Scientist: An aromatic ring marks this site: a phenylalanine in a loop of our target, the nucleotide exchange factor GrpE from Actinomycetes. The binder is a nanobody, numbered sequentially rather than by an antibody scheme.

The target's sequence is: MSGTEQGGTASDHAVETTLETTIADELLDQALAERRALVQLCLYALDRARSAGVVERLEEGLAAIGVTAVRPDGERFDPSRHEAGGTVPTPDASLDGVVAETEVVGFADRGRTLRAPIVTVYTAR

The starting binder, our first baseline, is: QVQLQESGGGLEQAGDSLRLSCAASGLTFSDYDFGWFRQAPGKEREFVAYINSDGDLTYYTNSVKGRFTISRDNAKNTVYLQMNSLKPEDTAVYYCARAKGSRLSGNVDKYDYWGQGTQVTVSS

A model of the two together, with the target as the first chain:
Amino acid sequence: MSGTEQGGTASDHAVETTLETTIADELLDQALAERRALVQLCLYALDRARSAGVVERLEEGLAAIGVTAVRPDGERFDPSRHEAGGTVPTPDASLDGVVAETEVVGFADRGRTLRAPIVTVYTAR
Amino acid sequence: QVQLQESGGGLEQAGDSLRLSCAASGLTFSDYDFGWFRQAPGKEREFVAYINSDGDLTYYTNSVKGRFTISRDNAKNTVYLQMNSLKPEDTAVYYCARAKGSRLSGNVDKYDYWGQGTQVTVSS
Repeated sequence: MSGTEQGGTASDHAVETTLETTIADELLDQALAERRALVQLCLYALDRARSAGVVERLEEGLAAIGVTAVRPDGERFDPSRHEAGGTVPTPDASLDGVVAETEVVGFADRGRTLRAPIVTVYTAR
Repeated sequence: QVQLQESGGGLEQAGDSLRLSCAASGLTFSDYDFGWFRQAPGKEREFVAYINSDGDLTYYTNSVKGRFTISRDNAKNTVYLQMNSLKPEDTAVYYCARAKGSRLSGNVDKYDYWGQGTQVTVSS
């Protein structure tokens, strides 16, 4: 019997396992926080990009890690999922309340909303 | 000390009209957008209507469009909700809320100050 296998062994294993679990949880929390920070930097850069190619590359990279773009053009405006910064008048009553254009692209992280798209909405006035 | 205080709720019959008021204090009222929300028993608080700071952009949830009108009087620091053709489904506590930003949103997280609410009950 080594000293590592006696009654103190069970207590030492429980302490070691608890410490290892605590360290792993802290490292995971840090990694997730850093991931969130990097995603936010990518969104910042995307919003300010002047090149469609840069926008496309950023969106592709974000999609690869589960962060997907939301552009609800042509869908019915939904104030629970979209934000509106303005309206566009239309003579077509059937377009009233339909998203005319996405001004700022929204994003979801593996189904969870990171930010709602900012849109303009048709109004039949 | 931003404060919003709703008033004008009551018991009405289907088809009646009611006007809610939201008096605001402790703020530069004309700088802010406002919304009305409502919460029926056992349900989540839901968006009803929105008005921007200038009053020229309004938006309504589909179930009240054509029946409810949001308005504001910047001289009186007050937001109104005129509710016509009331239905039993309109029964709820109605809340006035100040928007954090200048964008139309129906998400409660986009509003930073809330009134205590006023009860509207509509019987058939």

Colleague: Every structure and every effect on binding here comes from computation, not experiment.

Scientist: Imagine a binder that differs only by lysine in place of Gly106, a CDR3 residue whose backbone hydrogen-bonds to that of the target's Pro79. How would its affinity compare?

Colleague: Predicted affinity is far lower, so glycine stays. The variant has no dependable placement on the target. Such a close backbone approach probably leaves little room for a side chain.

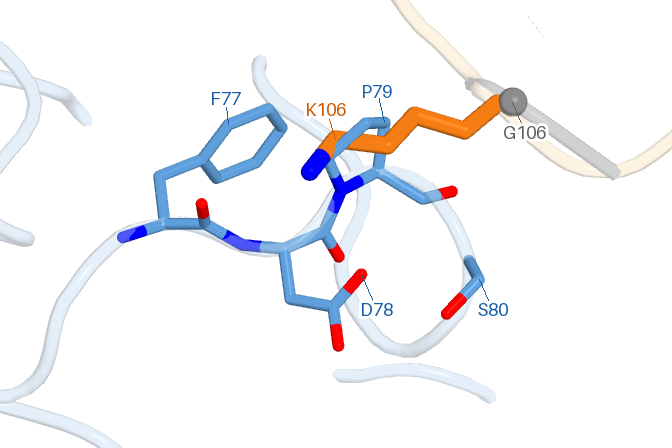
Lysine (orange) in place of Gly106 (gray) is overlaid on the baseline pose, with target residues Phe77 to Ser80 in blue. The close-ups each come from a single predicted structure, whose polar contacts are dashed; the text goes by what most predictions agree on, which may be fewer bonds.

Scientist: The binder's Tyr59, in CDR2, rests against target Phe77 and Pro79, while in CDR3 Arg103 meets target Ile118 and Ser105 meets target Glu83. Would methionine in place of both Tyr59 and Arg103, with phenylalanine in place of Ser105, strengthen the grip?

Colleague: No, the modelled grip weakens greatly, and the baseline stands. No clear binding arrangement emerges, and the blame cannot be assigned to any one change.

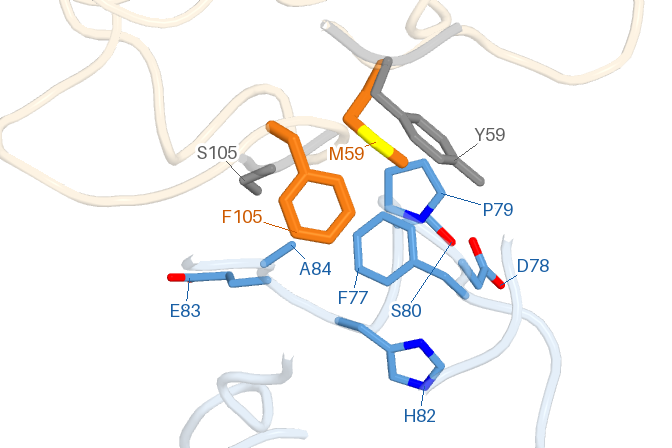
Methionine in place of Tyr59 and phenylalanine in place of Ser105 are overlaid on the baseline pose near target Phe77, Pro79 and Glu83.

Scientist: Leu57, in CDR2, grazes target Thr87. What's the verdict on valine in place of Leu57, lysine in place of Arg103 and tyrosine in place of Gly106?

Colleague: Unfavorable: much weaker predicted binding, so none is kept. The binder's position becomes uncertain. Losing Gly106 again is a plausible cause, though this trial doesn't isolate it.

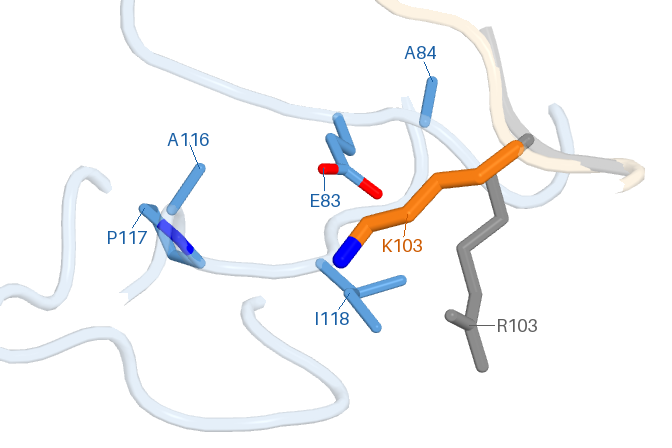
Lysine in place of Arg103 is overlaid on the baseline pose near target Glu83, Ala84 and Ile118.

Scientist: Judge tyrosine in place of Arg103 alone, at that contact with target Ile118. Does binding drop?

Colleague: No, it is predicted to climb, and this becomes the baseline. Tyr103 keeps the Ile118 contact and also lies against target Glu83, Ala84 and Gly85. A flat ring probably covers the small alanine and glycine better than a flexible, charged chain does.

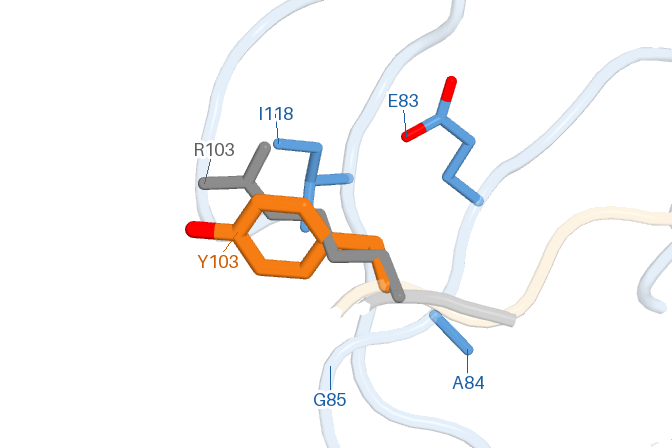
Tyrosine in place of Arg103 is shown with target Glu83, Ala84, Gly85 and Ile118.

Scientist: The binder's Leu57 now skims target Ala84 through Thr87. Leu104, in CDR3, nestles against target Phe77 and Ala84, sharing a backbone hydrogen bond with the latter. With methionine in place of Leu57, phenylalanine in place of Leu104 and glycine in place of Ser105, would the complex be more or less stable?

Colleague: Far less stable in the prediction, so the baseline stays. The new contacts can't be read reliably. Phenylalanine might crowd the interface, or glycine might loosen the loop.

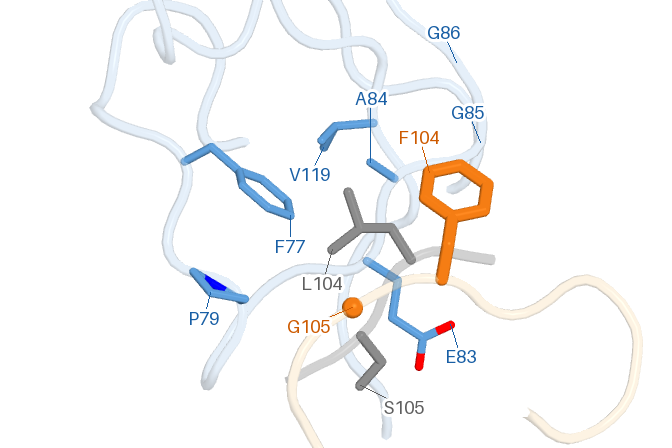
Phenylalanine in place of Leu104 and glycine in place of Ser105 are overlaid on the baseline pose near target Phe77, Glu83 and Ala84.

Scientist: Suppose the only change is arginine in place of Tyr59, the ring against target Phe77 and Pro79. How would affinity compare?

Colleague: Computed affinity is far lower, and the change is dropped. No convincing complex emerges. Those target residues are nonpolar, so they likely suit a ring better than a charge.

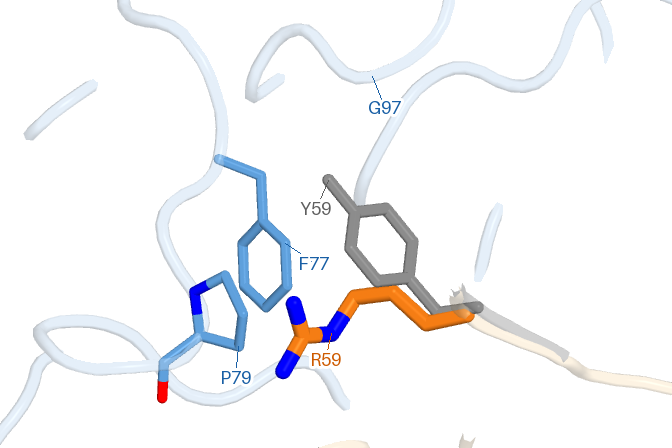
Arginine in place of Tyr59 is overlaid on the baseline pose near target Phe77, Pro79 and Gly97.

Scientist: Lys110, in CDR3, forms a salt bridge with target Glu83. Would serine in place of Lys110 strengthen the grip?

Colleague: No, it weakens the predicted grip, so lysine stays. Ser110 makes no lasting contact with the target. It is short and neutral, and the lost charge pairing probably explains the cost.

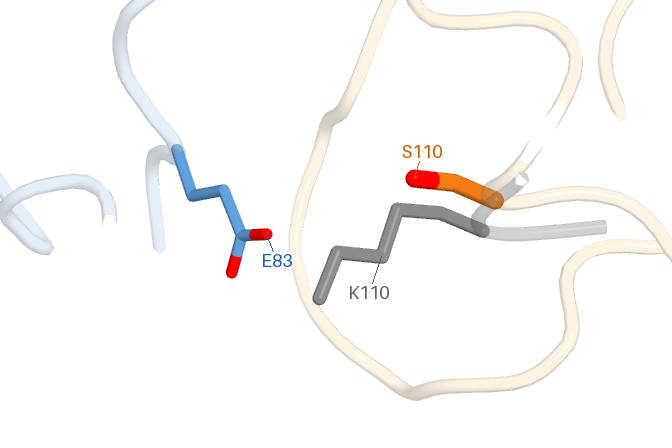
Serine in place of Lys110 is shown with target Glu83.

Scientist: What's the verdict on serine in place of Leu57, which only brushes target Ala84 through Thr87?

Colleague: Unfavorable: weaker computed binding, so leucine remains. Ser57 has no persistent contact with the target, which suggests that even light nonpolar coverage of this stretch is useful.

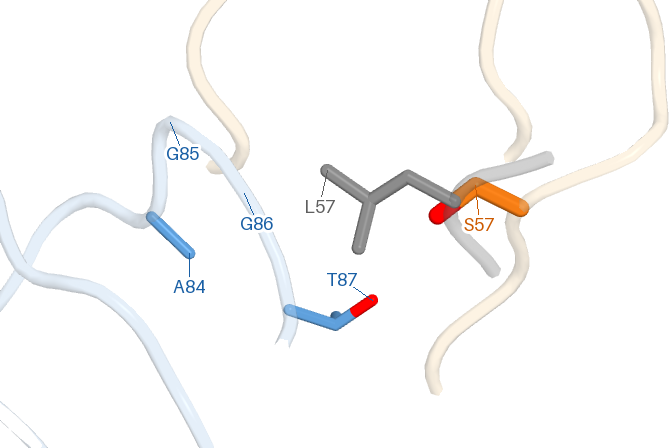
Serine in place of Leu57 is shown with target Ala84, Gly85, Gly86 and Thr87.

Scientist: Judge lysine in place of Ser105, which sits against target Glu83. Does binding drop?

Colleague: Yes, predicted binding drops steeply, and serine is retained. The binder can't be placed with any certainty. Lysine beside glutamate sounds attractive, but there may be too little space for a long side chain.

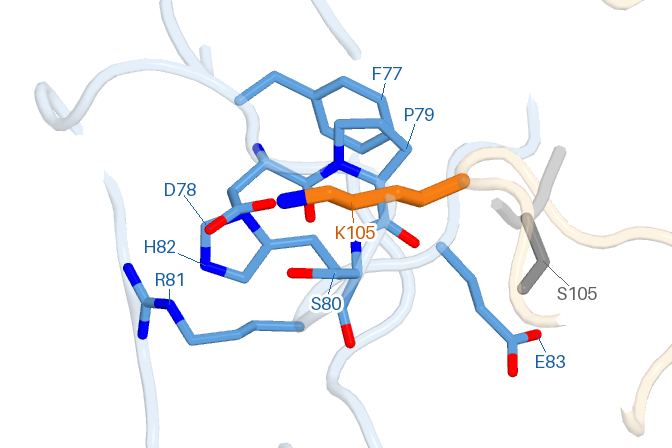
Lysine in place of Ser105 is overlaid on the baseline pose beside target residues Phe77 to Glu83.

Scientist: The binder's Tyr103 covers target Glu83, Ala84, Gly85 and Ile118. With aspartate in place of Tyr103, would the complex be more or less stable?

Colleague: Much less stable, as modelled, so tyrosine stays. How this variant would sit is unclear. Aspartate gives up the ring's broad surface and may also be repelled by target Glu83.

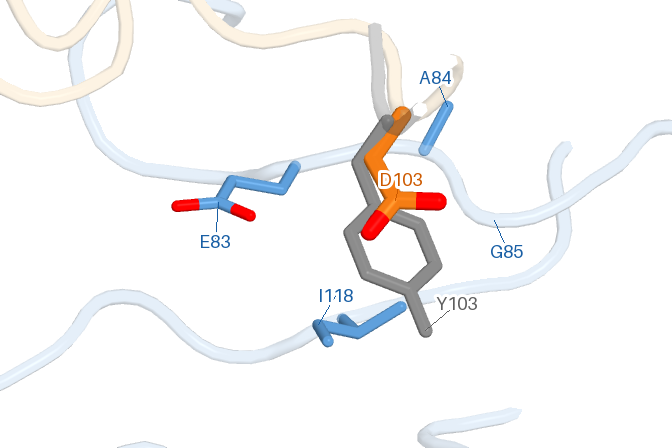
Aspartate in place of Tyr103 is shown with target Glu83, Ala84, Gly85 and Ile118.

Scientist: Imagine serine in place of Asp33, a CDR1 residue with no regular contact with the target. How would affinity compare?

Colleague: Predicted affinity is higher, and Ser33 joins Tyr103 in the baseline. Serine doesn't engage the target either, so the contacts don't explain the gain. An indirect effect on the binder's loops is possible.

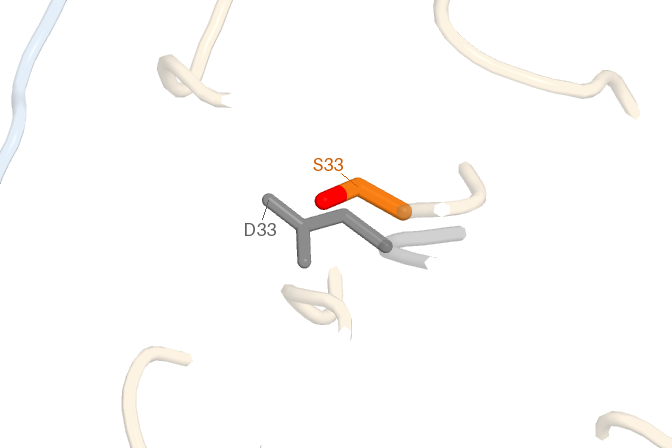
Serine in place of Asp33 is shown, with no target residue near enough to draw.

Scientist: Ser102, in CDR3, also lacks a consistent partner on the target. Would arginine in place of Ser102 strengthen the grip?

Colleague: No, modelled binding stays roughly where it was, and the baseline keeps serine. Arginine finds no partner either, which may be why its size and charge matter little.

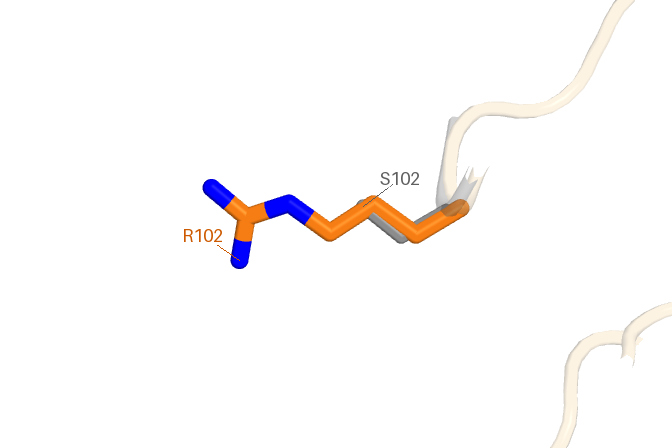
Arginine in place of Ser102 is shown, with no target residue within drawing range.

Scientist: The binder's Leu57 now lies against target Gly86, Tyr59 against target Phe77 and Pro79, and Leu104 against target Phe77 and Ala84. What's the verdict on isoleucine in place of Leu57, leucine in place of Tyr59 and methionine in place of Leu104?

Colleague: Unfavorable: far weaker predicted binding, and none carries forward. Ile57 only grazes target Thr87, and Leu59 keeps target Phe77 but loses Pro79. Met104 retains the packing and backbone bond with target Ala84 but loses Phe77. All three are nonpolar, so shape seems to matter, though their separate effects are unknown.

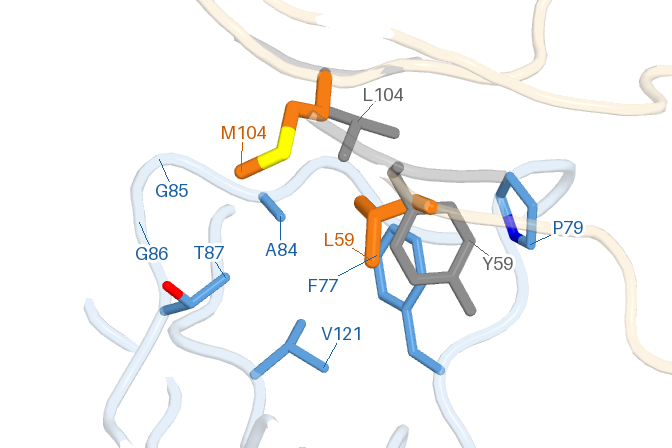
Methionine in place of Leu104 and leucine in place of Tyr59 are shown with target Phe77, Pro79 and Ala84.

Scientist: Judge serine in place of Leu104 alone, beside target Phe77 and Ala84. Does binding drop?

Colleague: Yes, it drops sharply in the prediction, so leucine stays. No trustworthy arrangement appears. Serine could in principle make the same backbone bond, so the loss probably reflects leucine's missing side-chain fit.

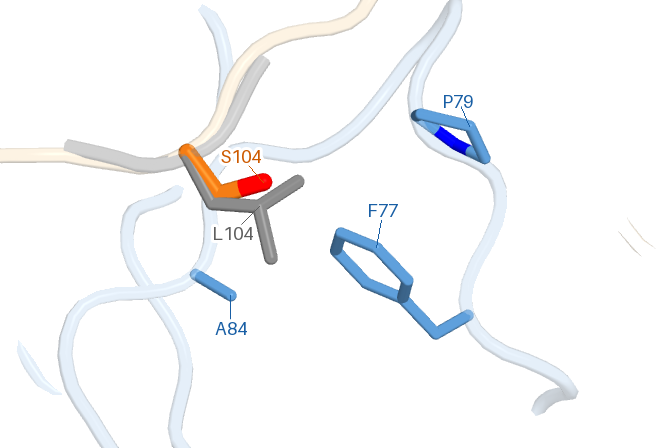
Serine in place of Leu104 is shown with target Phe77, Pro79 and Ala84.

Scientist: Thr58 in CDR2 and Val108 in CDR3 make no sustained target contact, while Tyr59 still meets target Phe77 and Pro79. With isoleucine in place of Thr58, tryptophan in place of Tyr59 and glutamate in place of Val108, would the complex be more or less stable?

Colleague: More stable, as predicted, and all three enter the baseline. Trp59 keeps target Phe77, gives up Pro79 and reaches Gly97 and Val121. Neither Ile58 nor Glu108 engages the target. The larger ring may span this nonpolar patch better, but no trial separates the three changes.

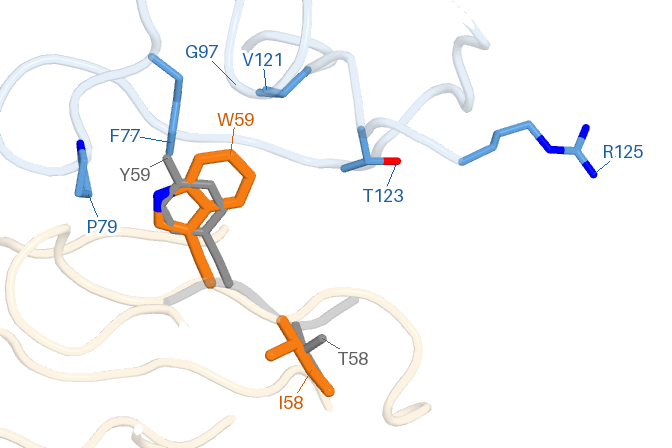
Tryptophan in place of Tyr59 and isoleucine in place of Thr58 are shown with target Phe77, Pro79, Gly97 and Val121.

Scientist: Which design comes out best overall?

Colleague: The one carrying Ser33, Ile58, Trp59, Tyr103 and Glu108. It is predicted to bind far better than the start, with a confidently modelled interface.

Its sequence is: QVQLQESGGGLEQAGDSLRLSCAASGLTFSDYSFGWFRQAPGKEREFVAYINSDGDLIWYTNSVKGRFTISRDNAKNTVYLQMNSLKPEDTAVYYCARAKGSYLSGNEDKYDYWGQGTQVTVSS

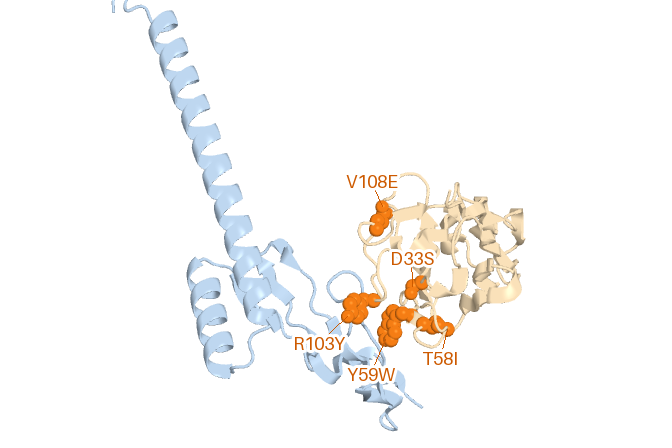
The whole final complex shows the target in pale blue and the binder in pale orange, with side chains that differ from the start as orange spheres.

Scientist: So what does this target want from a binder?

Colleague: The predictions favor well-fitted nonpolar side chains around target Phe77: leucine at binder position 104 and an aromatic ring at 59. They also favor tyrosine at 103, covering target Glu83 to Gly85 and Ile118, and leucine at 57, over target Gly85 and Gly86. Serine at 105 and glycine at 106 appear to let CDR3 lie close, with backbone bonds to target Pro79 and Ala84, while lysine at 110 pairs with target Glu83. Serine is preferred to aspartate at 33, for reasons unclear.

The binder's Phe47 on target Pro79, Lys65 paired with target Asp96, and Asn107 bonded to target Ser80 complete the modelled interface, though no trial tests them. The predictions argue against bulk at binder positions 105 and 106, a charged side chain replacing the ring at 59 or 103, and trimming 57, 104 or 110 down to serine.